# Design review: a minibinder against a *Bacteroides zoogleoformans* transposase-like protein

The target was the transposase IS110-like N-terminal domain-containing protein from *Bacteroides zoogleoformans*.

Target sequence: MIMAKKAKKIKTNKGIKLEVVNPNAAGIDVSSREMQVCVPEDRDGDNNRCFGTFTEDLHLISDWLKTCGITSVAMESTGVYWVQLYMRLEEDGFDVLLVNAKAIKNIGEKKTDKADAQWIMLLHSYGLLYNS

Starting binder: NKKEQEQAKKDQKNLAEIFKKLSGAKNLEELNKKGEKVIKDIAKKYGLSEEETKELIESLKKSLKNLSKMIGIKRLIIIAAMLFLRAIRALQQ

All structures and binding effects were computed, not measured.

## Step 1: I79M

With I79M in the binder, predicted affinity was about unchanged, and the starting design remained the running best. In helix 4, Ile79 lay against the target's Trp119, Leu123 and Leu128. The longer, flexible methionine also reached target Leu122 and Tyr126, to no apparent benefit.

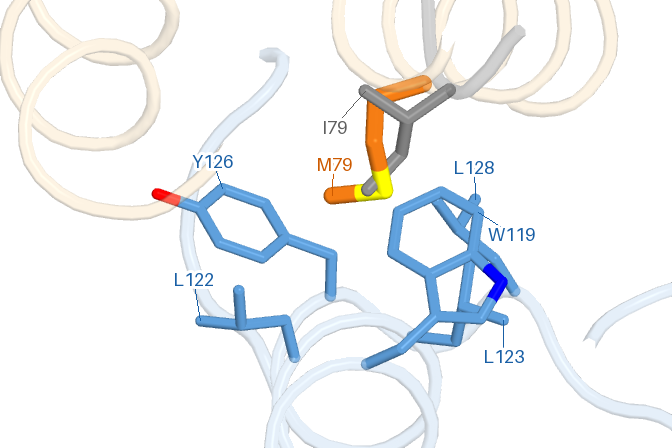
I79M, with the old side chain in gray, the new in orange, and target Trp119, Leu122, Leu123, Tyr126 and Leu128 in blue. Dashes in these pictures mark polar contacts in a single prediction; the discussion ignores those that don't recur across predictions.

## Step 2: N66H/A87L

Assessed for binding, the N66H/A87L variant was predicted to roughly match the running best and was not kept. In helix 3, Asn66 had no lasting target contact, and histidine only grazed target Tyr126. In helix 4, Leu87 extended alanine's contact with target Ile16 to Leu18, while binder Leu91 lost Ile16, possibly an even trade.

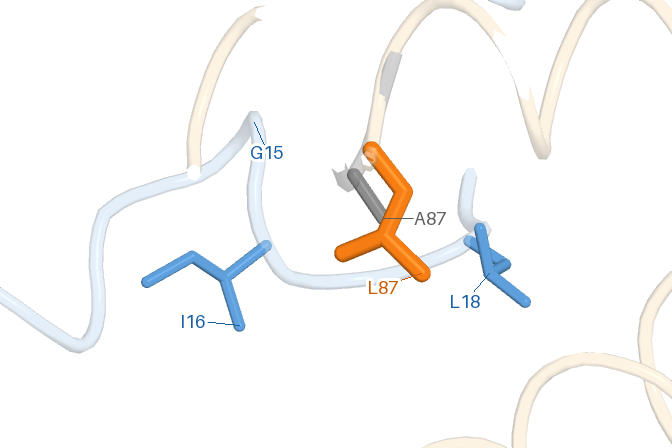
A87L beside target Gly15, Ile16 and Leu18.

## Step 3: L56N

The affinity prediction for L56N was a steep decline from the running best. Leu56, in helix 3, rested against target Ile16 and Leu18; asparagine retained only Ile16. Binder Phe84 also lost Leu18, and binder Arg86 lost its hydrogen bond to the target's Glu19 backbone. A polar amide probably suited this hydrophobic patch poorly.

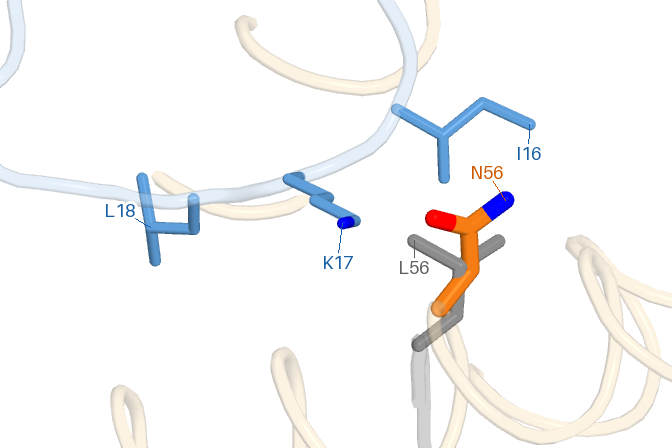
L56N with target Ile16, Lys17 and Leu18.

## Step 4: L67W/F84Y

The L67W/F84Y variant was predicted to engage the target far less strongly than the running best. Leu67 in helix 3 had covered target Leu122 and Tyr126, and Phe84 in helix 4 had met target Leu18. The variant could not be placed reliably, so its contacts were unknown. Tryptophan's bulk, tyrosine's hydroxyl or both may have interfered.

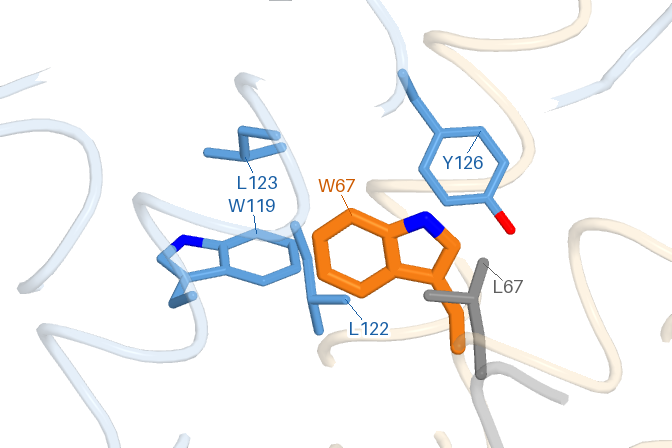
L67W, overlaid on the earlier design's pose, with target Trp119, Leu122, Leu123 and Tyr126.

## Step 5: R86L

Once R86L was in the sequence, predicted affinity was much lower. From helix 4, Arg86 had hydrogen-bonded to the backbone of target Lys17, Glu19 and Tyr126, linking two separate stretches of chain. Leucine preserved the packing against target Leu128, but its side chain cannot donate hydrogen bonds, which likely explained the drop.

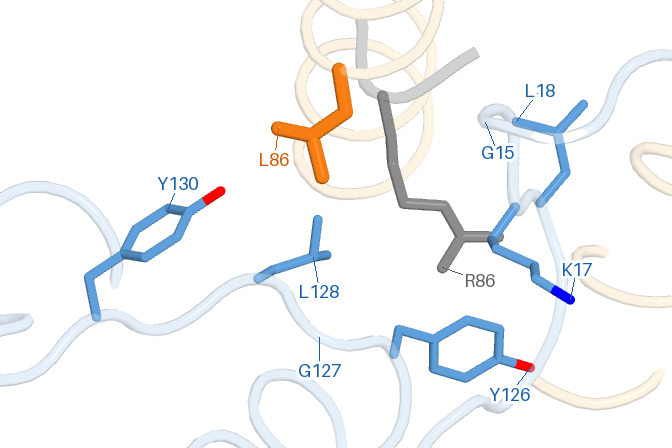
R86L among target residues including Lys17, Tyr126 and Leu128.

## Step 6: I79P/A87G

When I79P/A87G was assessed, its computed binding fell far short of the running best. Ile79 had contacted target Trp119, Leu123 and Leu128, and Ala87 target Ile16; no dependable arrangement emerged for the variant. Proline and glycine both tend to destabilize helices, so either could have disrupted helix 4.

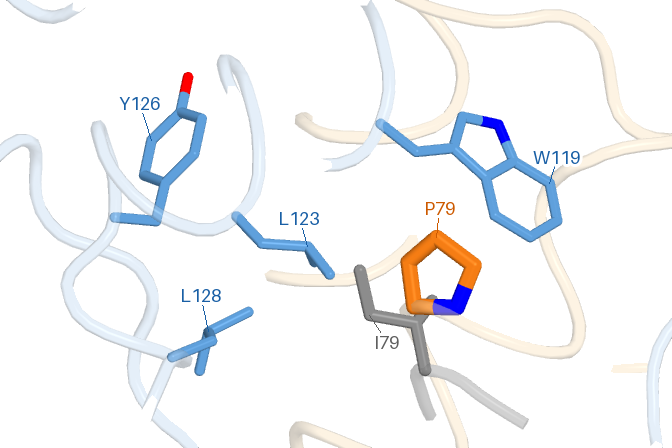
I79P with target Trp119, Leu123, Tyr126 and Leu128.

## Step 7: I39M/M70N

For I39M/M70N, the prediction was a large loss of affinity. Position 39, in helix 2, only brushed target Leu18 before and after. In helix 3, Met70 had lain across target Gln118 and Leu122; asparagine hydrogen-bonded to Gln118 but gave up Leu122. Binder Ser59, Leu60 and Phe84 also lost contacts with Leu18. The new bond apparently did not compensate, though neither mutation was tested alone.

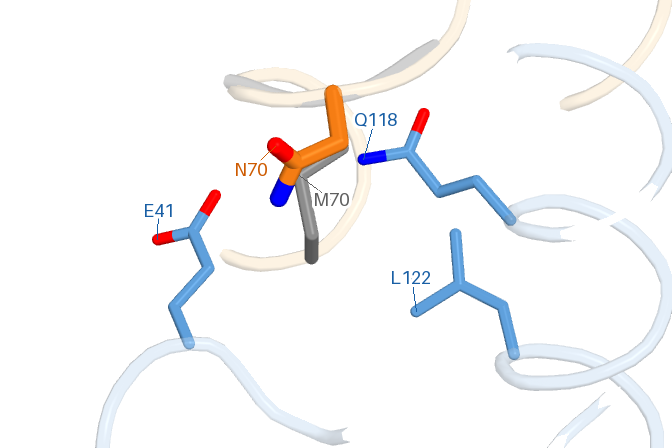
M70N with target Glu41, Gln118 and Leu122.

## Step 8: A90S

In the model, A90S engaged the target about as strongly as the running best, which stayed in place. Near the end of helix 4, Ala90 had touched target Gly15, and serine hydrogen-bonded to that residue's backbone instead. The bond may only have repaid the cost of removing water from the hydroxyl.

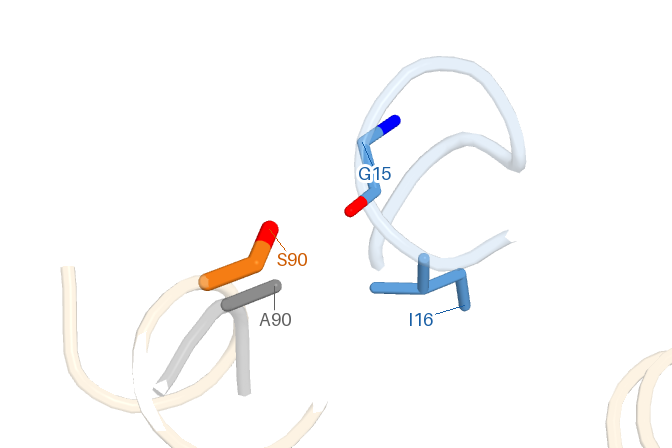
A90S beside target Gly15 and Ile16.

## Step 9: A87L

With A87L alone, expected affinity was essentially unchanged, and the mutation was not adopted at this step. Leucine again kept alanine's contact with target Ile16 and added Leu18. The site seemed to have room for a larger side chain without needing one.

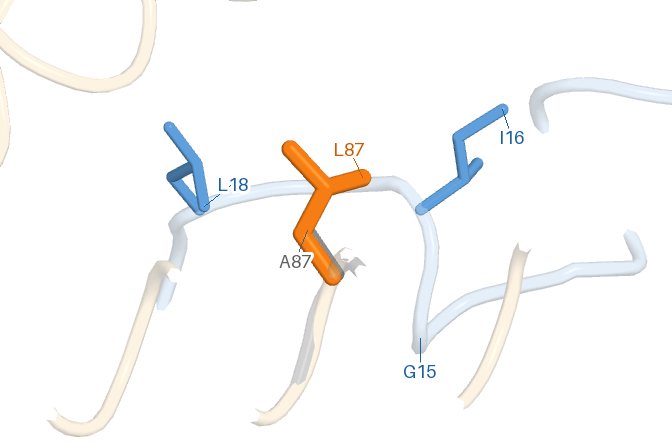
A87L with target Gly15, Ile16 and Leu18.

## Step 10: S63T/L83V

On assessment, S63T/L83V was predicted to bind less strongly than the running best. In helix 3, Thr63 preserved serine's hydrogen bond to the target's Leu18 backbone and its contact with Tyr126. In helix 4, Val83 kept target Leu128 but exchanged Tyr126 for Leu18. Binder Met82 and Phe84 lost target Leu123 and Leu18, respectively. Either β-branched replacement could have unsettled the packing.

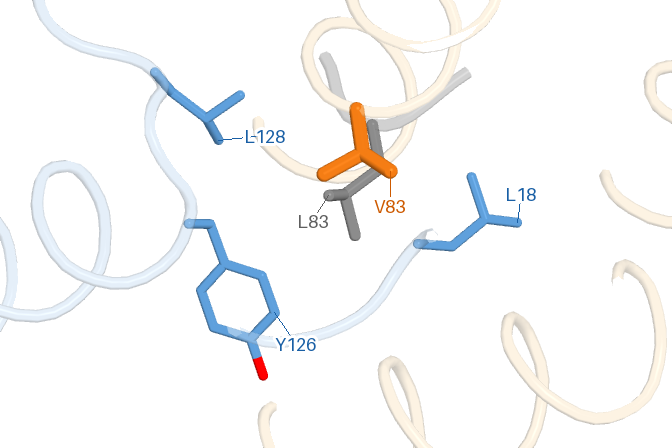
L83V with target Leu18, Tyr126 and Leu128.

## Step 11: S59T

Predicted affinity for S59T showed no real departure from the running best, so serine stayed. Ser59, in helix 3, had hydrogen-bonded to the target's Leu18 backbone; threonine instead leaned against Leu18 and Glu19. Binder Leu60 and Phe84 lost Leu18, and binder Arg86 switched a backbone bond from target Glu19 to Gly127. Gains and losses may have balanced.

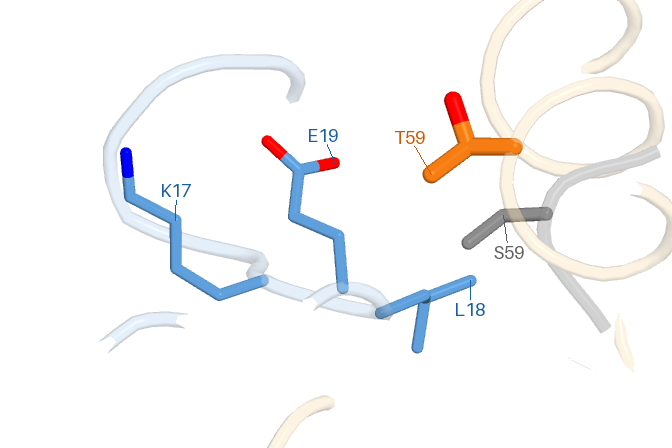
S59T beside target Lys17, Leu18 and Glu19.

## Step 12: S63D/L91M

As modelled, S63D/L91M engaged the target far more weakly than the running best. Ser63 had bonded to the target's Leu18 backbone and touched Tyr126, while Leu91 in helix 4 met target Ile16. The variant yielded no trustworthy complex. Burying aspartate's charge was a plausible cause, but its effect was not separated from methionine's.

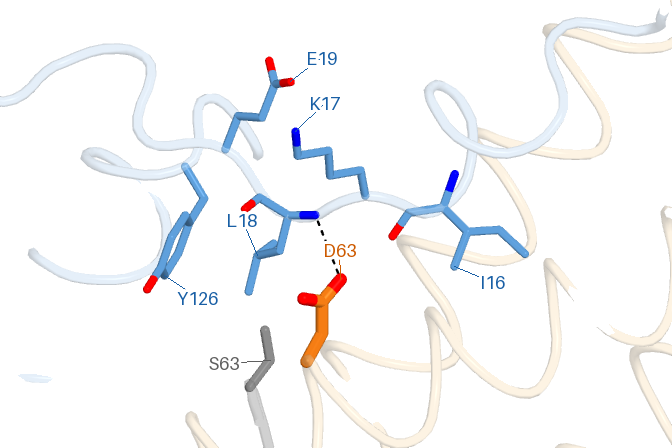
S63D with target Ile16, Lys17, Leu18, Glu19 and Tyr126.

## Step 13: I71A

Once I71A was introduced, predicted affinity was lower. Ile71, in the loop between helices 3 and 4, had rested on target Trp119, whereas alanine made no persistent contact. Binder Arg75 lost its salt bridge to target Asp116, and binder Ile79 lost target Leu123 and Leu128. The larger side chain probably helped seat this end of the interface.

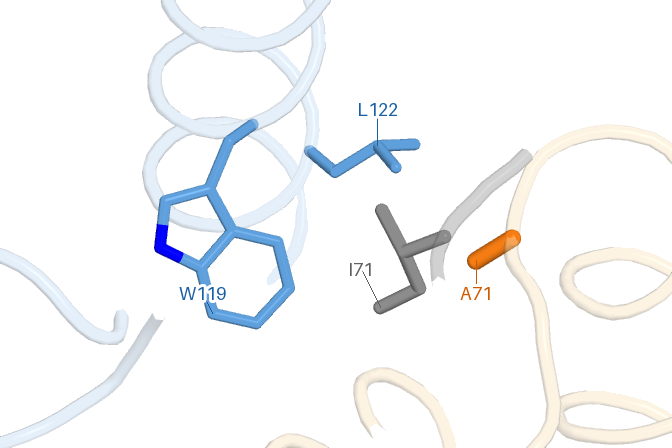
I71A beside target Trp119 and Leu122.

## Step 14: F84Y

Assessed alone, F84Y was predicted to bind far less strongly than the running best. Tyrosine lost phenylalanine's contact with target Leu18, and binder Ser59 and Arg86 lost their backbone bonds to target Leu18 and Glu19, respectively. The hydroxyl was probably hard to accommodate in nonpolar surroundings. This mutation could have accounted for step 4, leaving the effect of L67W unresolved.

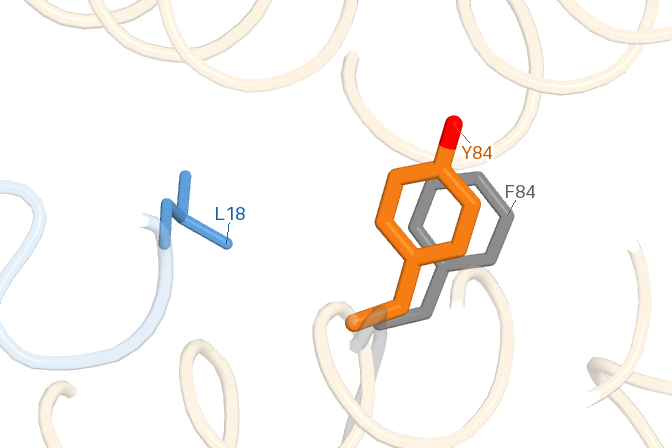
F84Y beside target Leu18.

## Step 15: I71H/A87I

The affinity prediction for I71H/A87I was a sharp decline. His71 lost isoleucine's contact with target Trp119 and only skimmed Leu122, while Ile87 touched target Gly15 as well as Ile16. The binder shifted, its Ser63 bonding to the backbone of target Ile16 instead of Leu18. Losing Trp119 echoed step 13, although β-branching at position 87 may also have contributed.

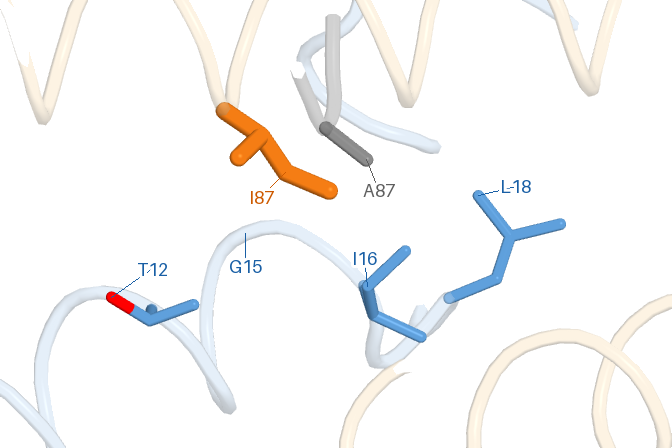
A87I with target Thr12, Gly15, Ile16 and Leu18.

## Step 16: L56I/A87L

The L56I/A87L variant was predicted to engage the target more strongly than the running best, and both mutations were carried forward. Ile56 retained target Ile16 and Leu18, and Leu87 retained Ile16. Binder Ser59 gained target Lys17, while binder Leu91 lost Ile16. Since A87L alone had been neutral, the gain presumably came from isoleucine's shape at position 56, by itself or together with Leu87.

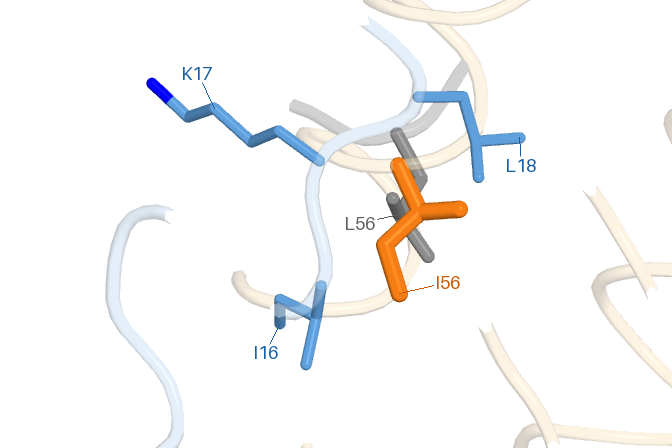
L56I with target Ile16, Lys17 and Leu18.

## Step 17: I78T

With I78T added, predicted affinity was higher, and this variant became the running best. In helix 4, the smaller, more polar threonine touched target Ile107 and Trp119, just as isoleucine had. The contacts did not explain the gain.

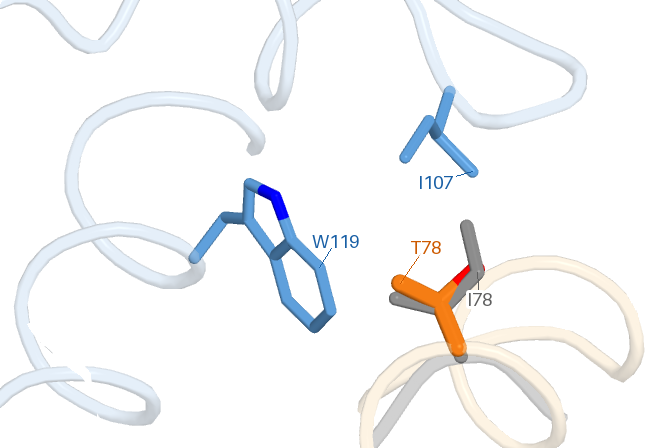
I78T beside target Ile107 and Trp119.

## The L56I/I78T/A87L design

The best design overall carried L56I/I78T/A87L. It was predicted to bind far better than the start, and its interface was modelled with confidence.

Final binder: NKKEQEQAKKDQKNLAEIFKKLSGAKNLEELNKKGEKVIKDIAKKYGLSEEETKEIIESLKKSLKNLSKMIGIKRLITIAAMLFLRLIRALQQ

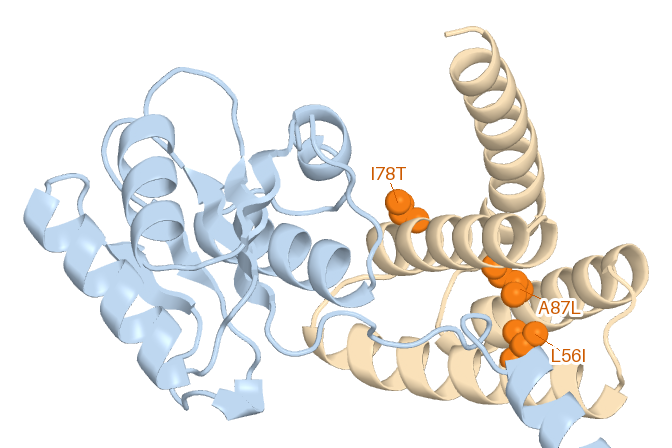
The final complex, with the target in pale blue, the binder in pale orange and the L56I/I78T/A87L side chains as orange spheres.

## What the target wants from a binder

The predictions favored hydrophobic cover over two target regions. Around Ile16 and Leu18, the binder supplied Ile56, Leu60, Phe84, Leu87 and Leu91. Across Trp119, Leu122, Leu123, Tyr126 and Leu128, it supplied Leu67, Met70, Ile71, Ile79, Met82 and Leu83. Binder position 79 tolerated methionine, and position 78 did better with threonine than isoleucine.

The favored polar contacts went largely to the target's backbone. Binder Arg86 had the clearest support, as a long hydrogen-bond donor joining both regions. Binder Ser59 and Ser63 offered small hydroxyl side chains to target Leu18, and binder Arg75 paired with target Asp116.

The predictions argued against asparagine at binder position 56, alanine at 71, tyrosine at 84 and leucine at 86. Paired mutations also cast doubt, less directly, on helix breakers in helix 4, a charge at 63 and polar residues at 70 or 71. Extra contacts alone did not ensure better predicted binding; the favored variants changed side chains while preserving the packing on target Leu18 and Trp119 and the backbone bonds of binder Arg86.